Researcher: A binder for this site has to cover exposed aromatic and aliphatic side chains while accommodating the charged ones around them. The site is a mostly helical face of a bacteriocin immunity protein from Lactobacillus.

The target sequence is: METSSSEKLRQDIFNYLLRNENRDFEKDYQAIINTILIAVNAEDLYSMTNREVHYARLVFNKIMETRALVDGGKDE

The starting nanobody is: QVQLQESGGGLVQPGGSLRLSCAASGSISSISYMGWYRQTPGNQRELVATISSSGYIKYADSLKGRFTISRENAENTVYLQMNSLKPEDTAIYYCKYLQVGYGWDLYSYWGQGTQVTVSS

The predicted pose of the binder on its target:
Amino acid sequence: METSSSEKLRQDIFNYLLRNENRDFEKDYQAIINTILIAVNAEDLYSMTNREVHYARLVFNKIMETRALVDGGKDE
Amino acid sequence: QVQLQESGGGLVQPGGSLRLSCAASGSISSISYMGWYRQTPGNQRELVATISSSGYIKYADSLKGRFTISRENAENTVYLQMNSLKPEDTAIYYCKYLQVGYGWDLYSYWGQGTQVTVSS
Repeated sequence: METSSSEKLRQDIFNYLLRNENRDFEKDYQAIINTILIAVNAEDLYSMTNREVHYARLVFNKIMETRALVDGGKDE
Repeated sequence: QVQLQESGGGLVQPGGSLRLSCAASGSISSISYMGWYRQTPGNQRELVATISSSGYIKYADSLKGRFTISRENAENTVYLQMNSLKPEDTAIYYCKYLQVGYGWDLYSYWGQGTQVTVSS
């Protein structure tokens, strides 16, 4: 059964991509999911523990943070 | 499995209005977006409007103001109100539904298409 923190992360990733311009929504979503799978060393994401979800969120936060730096461009 | 039921198209005079609807049924996820793309012969499908399950709306820039999208989450149904229709709006309008499953996979579905013809 998916935890509430897992459901929230899944929704946050989806909403992030909707609200931010991207070249290919589906491809970008799959890239984020694959990155998370590698980082938590898991075969699938639907049965993550709360601890694993926490680490998955750290990965997602870094993706968002890095993209904001790229999109900002002002310090380059 | 998701099935899409489209309705509301047809023939209308310039300046008229139409309301398209699209209902999604089957294995529905709470994380989704729905909307329409349209296609004219010889061209690729282009965005018209989408609305997410959380209420985030996106319109094609050229159509903003004339078209209004809304969504009824309890029925998994999206509506497109098209006002002030012009001949250039003539196209096949395709409902699109995209959702994230519990396994975090994306699933996308297209309707069969609904003809909208704006002509005198």

How do they meet?

Modeller: Every structure and outcome here is computed, so better and worse reflect predictions, not measured affinities. Numbering is sequential along each chain, with no antibody scheme. The binder's CDR1 lies over target F14, and CDR2 meets target L18 and R19. In CDR3, K96 forms a salt bridge with target E26, while L98, V100, W104 and L106 make largely nonpolar contacts. Each trial is compared with the reference, the best design so far.

Researcher: Trial 1 combines S32N and Y33I in CDR1 with G101T and Y102P in CDR3. Y33 rests on target F14, L18 and F25, while the other three only graze the target. What happens?

Modeller: The variant is predicted to bind better and becomes the reference. I33 keeps just the F14 contact, and N32 and P102 remain peripheral. T101 gains a backbone hydrogen bond with target R10, and binder W104 a hydrogen bond to target S6. Threonine and proline may stiffen CDR3 usefully, but no single mutation can take the credit.

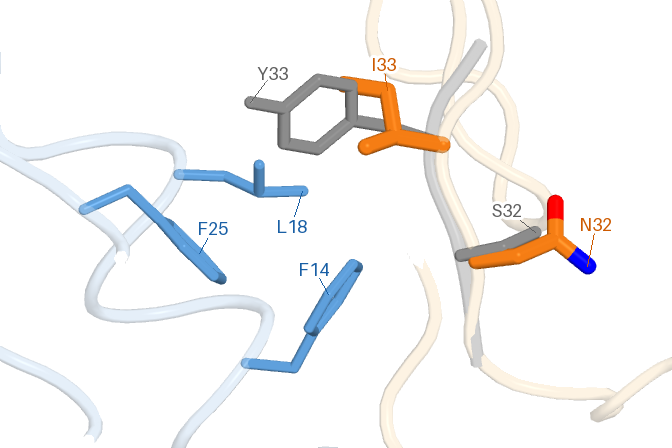
Y33I and S32N near target F14, L18 and F25, with old side chains gray, new ones orange and target residues blue. Only one of the repeated predictions is pictured each time, with dashes for its possible hydrogen bonds; a bond that most other predictions lack is treated as absent in the text.

Researcher: Trial 2 is S52T in CDR2, where serine brushes target L18. What does the added methyl do?

Modeller: Predicted binding is much weaker. T52 presses against L18, but binder I31 loses target R10 and binder L98 loses target F14. The branched side chain may nudge neighbouring loops out of place.

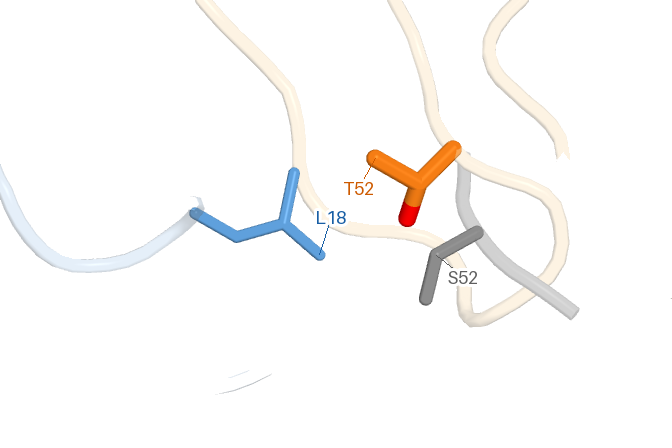
S52T beside target L18.

Researcher: Trial 3 is L98M in CDR3. The leucine contacts target F14, F25 and E26.

Modeller: Predicted binding is stronger, and M98 is carried forward. It retains only F25, so the contacts alone do not explain the gain. A flexible, unbranched chain may fit here with less strain.

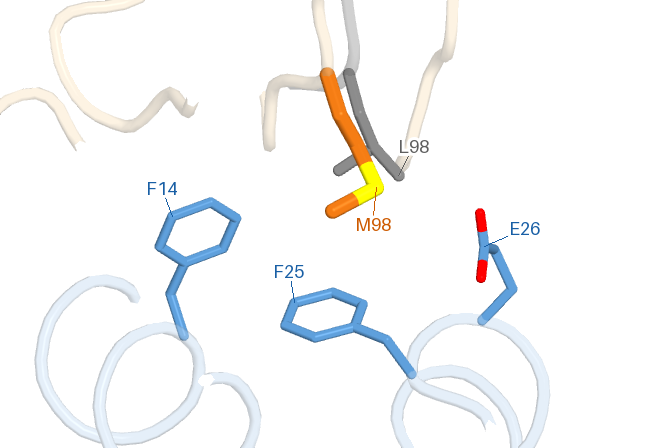
L98M with target F14, F25 and E26.

Researcher: Trial 4 makes S52A, Y56R, I57A and M98V. Y56 lies against target L18 and R19 and hydrogen bonds to E21. S52 skims target L18, I57 has no lasting contact, and M98 meets target F25.

Modeller: This design is predicted to bind much worse. R56 keeps L18 and R19 but trades the E21 bond for one to the L18 backbone. A52 meets L18, and V98 contacts target E26 instead of F25. Losing the aromatic ring or methionine's reach could each contribute.

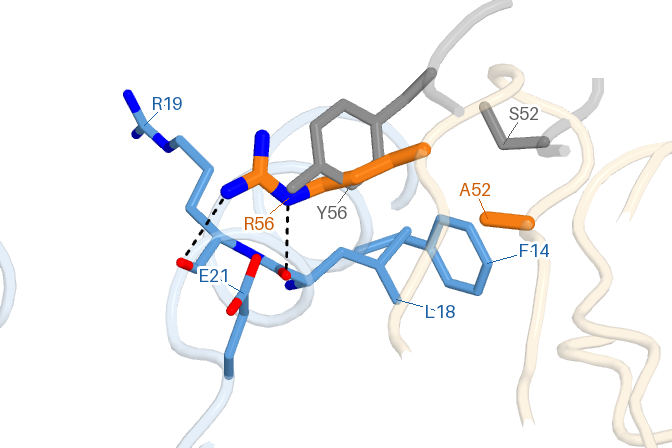
Y56R and S52A near target F14, L18, R19 and E21.

Researcher: Trial 5 is S30K in CDR1, replacing a serine that hydrogen bonds to target E7.

Modeller: Predicted binding is essentially unchanged, so the reference keeps serine. K30 forms a salt bridge with E7, but the cost of desolvating and ordering a lysine may cancel the attraction.

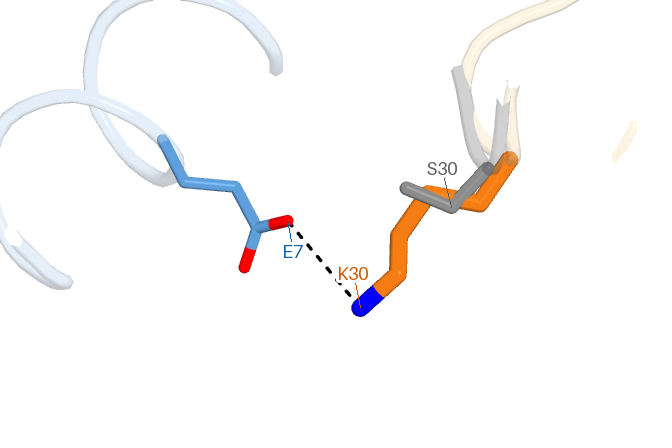
S30K beside target E7.

Researcher: Trial 6 is W104Y. The tryptophan sits among target L9, R10, I13, I33, L45 and M48, with a hydrogen bond to S6 and a backbone one to Y29. How does tyrosine compare?

Modeller: It is predicted to bind far worse. The nanobody shifts, and Y104 lies against target R10, Q11 and F14, keeping the Y29 bond but leaving the aliphatic cluster. A smaller, more polar ring probably cannot fill that pocket as indole does.

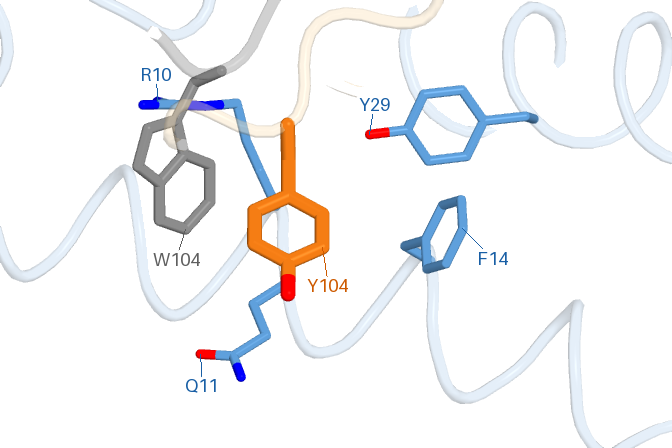
W104Y with target R10, Q11, F14 and Y29, the old binder laid onto the new pose.

Researcher: Trial 7 pairs S29N in CDR1 with L106V in CDR3. S29 grazes target R10, and L106 rests on target F25, E26 and Y29.

Modeller: Predicted binding is much weaker. V106 keeps the same partners, N29 has no stable contact, and binder Y56 and K58 both lose target E21. Valine may be too short for a snug fit, though the two effects cannot be separated.

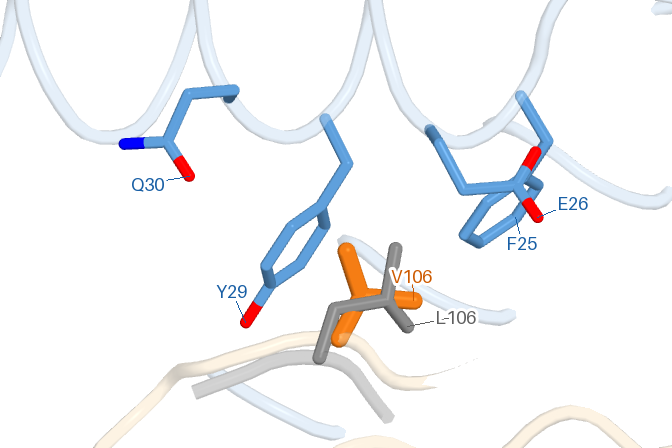
L106V near target F25, E26, Y29 and Q30.

Researcher: Trial 8 is W104I, putting an aliphatic side chain where tryptophan contacts target I33, L45 and their neighbours.

Modeller: The variant is predicted to bind far worse. It has no reliable placement on the target, so there are no new contacts to describe. Together with the tyrosine result, this suggests that the pocket needs tryptophan's size and shape as well as its hydrophobicity.

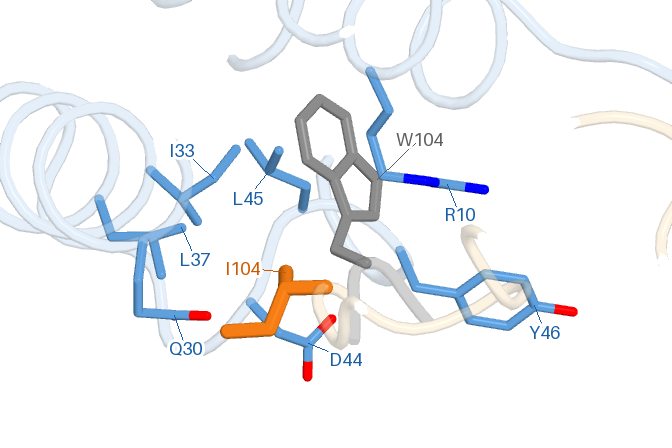
W104I with nearby target residues including R10, I33, L45 and Y46.

Researcher: Trial 9 combines K58M in CDR2 with L106I. K58 leans on target E21, and L106 on target F25, E26 and Y29.

Modeller: Predicted binding is weaker. Both new residues keep those partners, so the contacts give no clear explanation. Removing a positive charge near E21 could matter, as could moving the branch at 106 closer to the backbone.

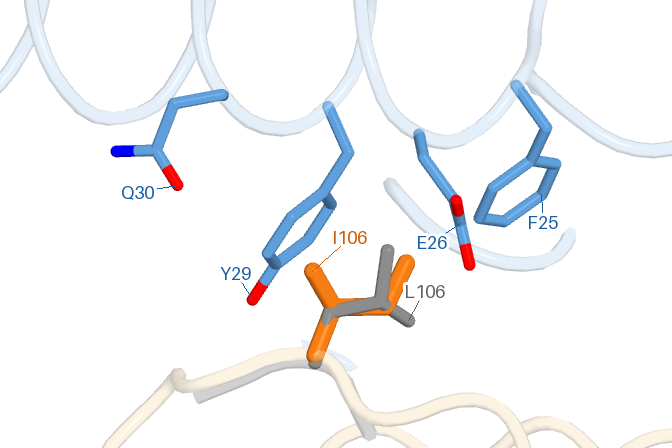
L106I near target F25, E26, Y29 and Q30.

Researcher: Trial 10 starts from those same contacts and makes K58R and L106Y.

Modeller: This pair is predicted to bind much worse. Both positions again keep their partners, while binder Y56 loses its hydrogen bond to target E21. With the charge at 58 preserved, crowding by tyrosine is plausible, but arginine cannot be ruled out.

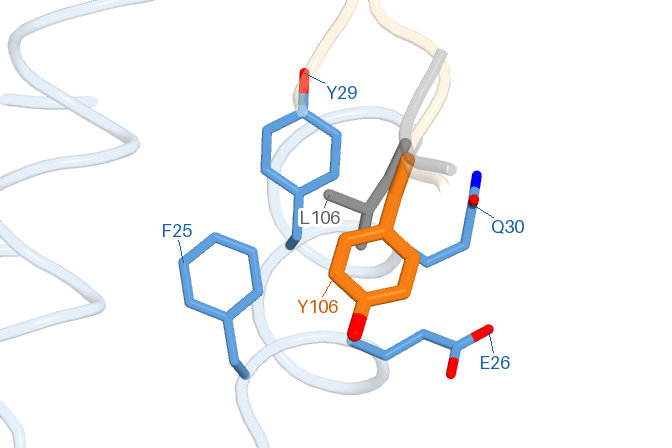
L106Y near target F25, E26, Y29 and Q30.

Researcher: Trial 11 takes M98V alone, replacing the methionine that lies against target F25.

Modeller: Predicted binding is weaker. V98 makes only glancing contact with target F14, F25 and E26, probably because it lacks the reach. The drop is smaller than in trial 4, which suggests that the CDR2 mutations there added a cost of their own.

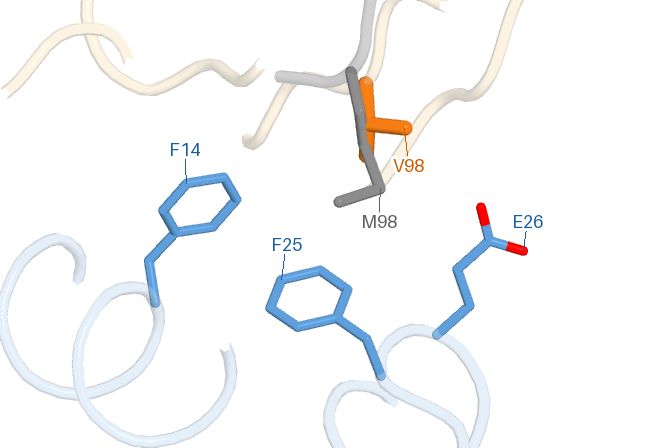
M98V with target F14, F25 and E26.

Researcher: Trial 12 makes I33V, Y56E, L106K and S108Y. Binder I33 now contacts target F14 and L18; Y56 meets target L18, R19 and E21; L106 covers target F25, E26 and Y29; and S108 in CDR3 brushes that E26.

Modeller: Predicted binding is far weaker, and no dependable bound arrangement emerges. Putting charges in place of two side chains that cover nonpolar surface is a likely cause, and E56 might also repel target E21.

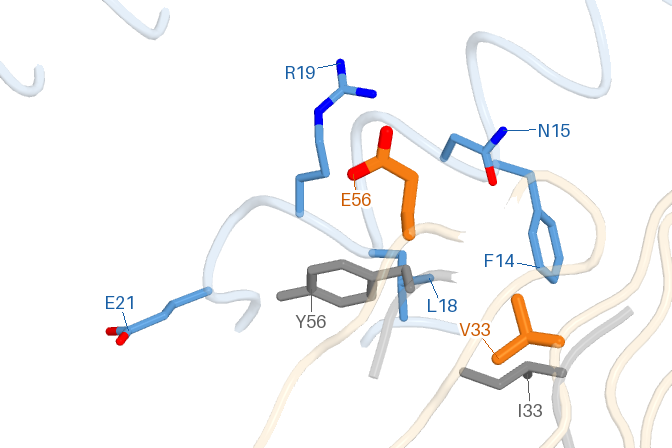
Y56E and I33V near target F14, N15, L18, R19 and E21.

Researcher: Trial 13 combines I31V, V100W, L106W and S108R. I31 contacts target R10, Q11 and F14. V100 contacts target R10, F14 and Y29, with a backbone hydrogen bond to R10. L106 and S108 sit as before.

Modeller: The design is predicted to bind much worse, and its position on the target is uncertain. Two tryptophans may overfill the space around target Y29, although neither is tested alone.

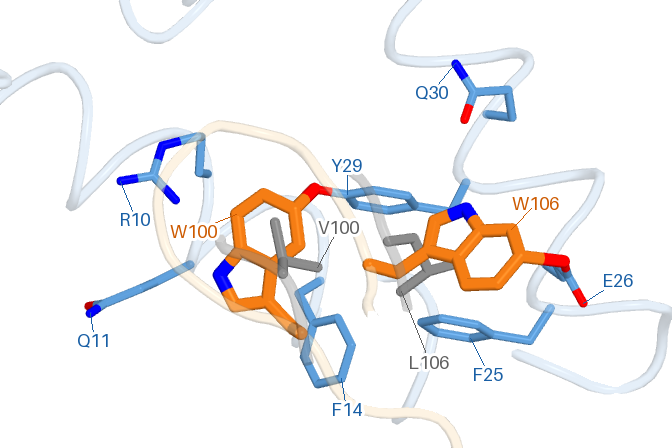
V100W and L106W with target residues including R10, F14, F25 and Y29.

Researcher: Trial 14 pairs I31L with G103S. I31 lies on target R10, Q11 and F14, and G103 in CDR3 just reaches target Y46.

Modeller: This variant is predicted to bind better, and both mutations enter the reference. L31 keeps the same partners, while S103 makes fuller contact with Y46. Binder I33, S52 and M98 pick up target F25, L18 and E26 respectively, though T101 loses its backbone bond to target R10. The whole face may settle more closely, through either mutation or both.

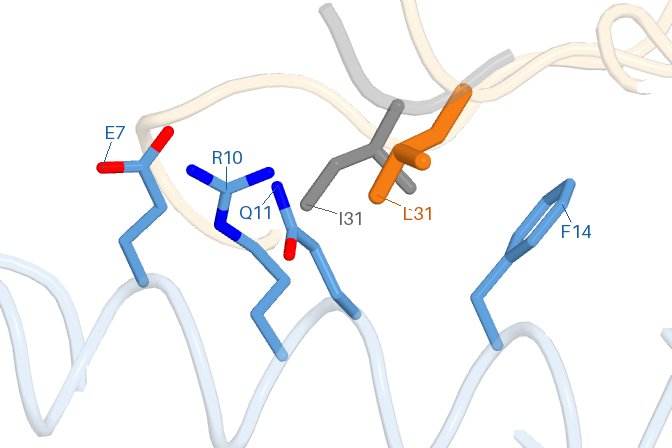
I31L near target E7, R10, Q11 and F14.

Researcher: Trial 15 is P102Q. The proline has only faint contact with target E2, R10 and Y46.

Modeller: Predicted binding is about the same, and proline stays. Q102 rests against R10, but this position seems peripheral enough that the added contact counts for little.

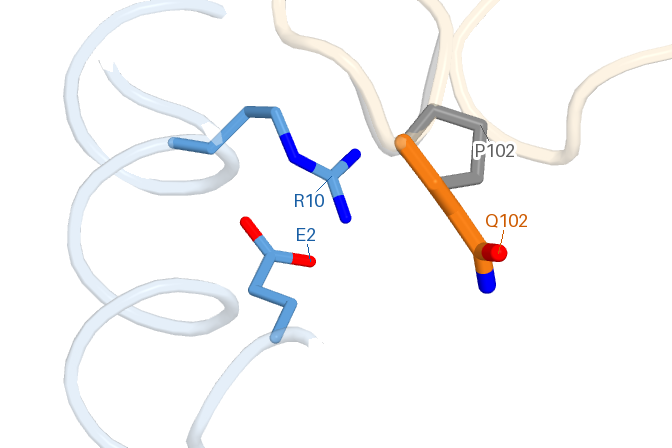
P102Q beside target E2 and R10.

Researcher: Trial 16 makes I33P and K58R. Binder I33 covers target F14, L18 and F25, while K58 now only skims target L18, N20 and E21.

Modeller: Predicted binding is much weaker, with no trustworthy model of the complex. Proline removes a backbone NH and may distort the end of CDR1. However, both variants carrying K58R fare badly, so arginine may share the blame.

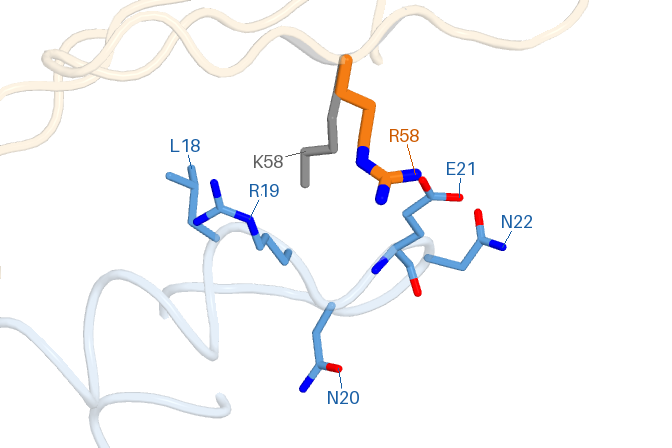
K58R near target L18, R19, N20, E21 and N22, the variant laid onto the earlier design's pose.

Researcher: Trial 17 combines N32I, P102N, W104N and L106S. N32 grazes target F14, and P102 target E2, R10 and Y46. W104 fills its pocket, and L106 covers target F25, E26 and Y29.

Modeller: It is predicted to bind far worse and cannot be placed with confidence. Small polar residues at 104 and 106 probably strip CDR3 of much of its hydrophobic contact, consistent with the single mutations at 104.

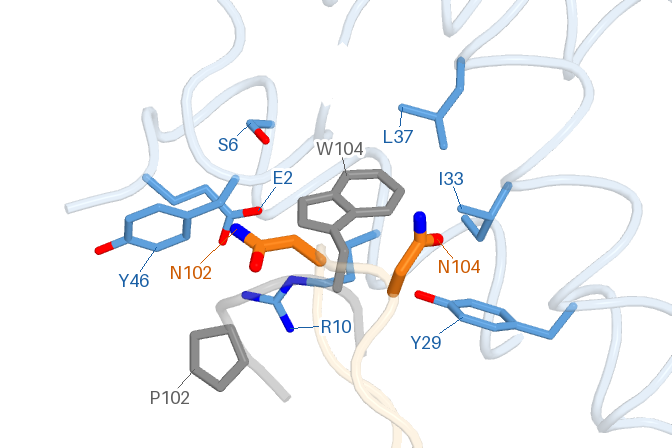
W104N and P102N near target residues including E2, S6, R10 and Y29, the variant laid onto the earlier design's pose.

Researcher: Which design is best overall?

Modeller: The reference from trial 14, carrying I31L, S32N, Y33I, L98M, G101T, Y102P and G103S. It is predicted to bind far better than the starting nanobody, and its interface is modelled with confidence.

Its sequence is: QVQLQESGGGLVQPGGSLRLSCAASGSISSLNIMGWYRQTPGNQRELVATISSSGYIKYADSLKGRFTISRENAENTVYLQMNSLKPEDTAIYYCKYMQVTPSWDLYSYWGQGTQVTVSS

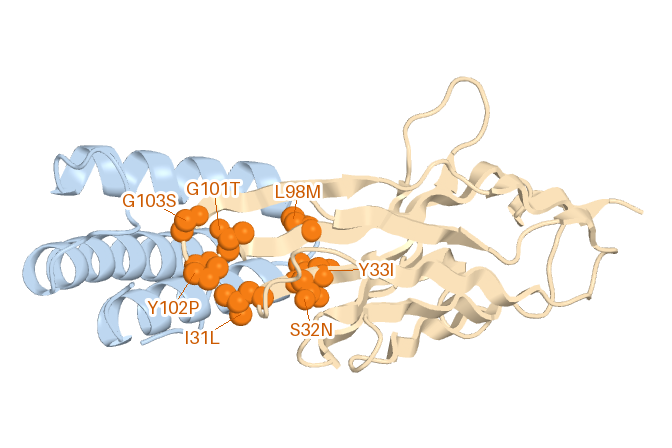
The final complex, with the target pale blue, the binder pale orange and side chains that differ from the start as orange spheres.

Researcher: What does this target want from a binder?

Modeller: The predictions favor tryptophan at binder position 104, filling the pocket of target L9, I13, I33, L45 and M48 and hydrogen bonding to target E2 and S6. At 98, against target F25, they prefer methionine to leucine or valine, and at 52, serine to threonine. Single mutations support each of these choices.

With less certainty, because those mutations come in groups, they favor aliphatic binder residues L31, I33, V100 and L106 over the target's aromatic F14, F25 and Y29, with binder Y56 against target L18 and R19 and binder S103 against target Y46. Binder K96 and S108 give target E26 polar partners, though K96 is never varied.

The changes to avoid are smaller side chains at 104 and, more tentatively, charges at 56, proline at 33 and replacements for leucine at 106. An extra contact at the rim, as at 30 or 102, need not strengthen predicted binding; a close fit to the hydrophobic centre appears to matter more.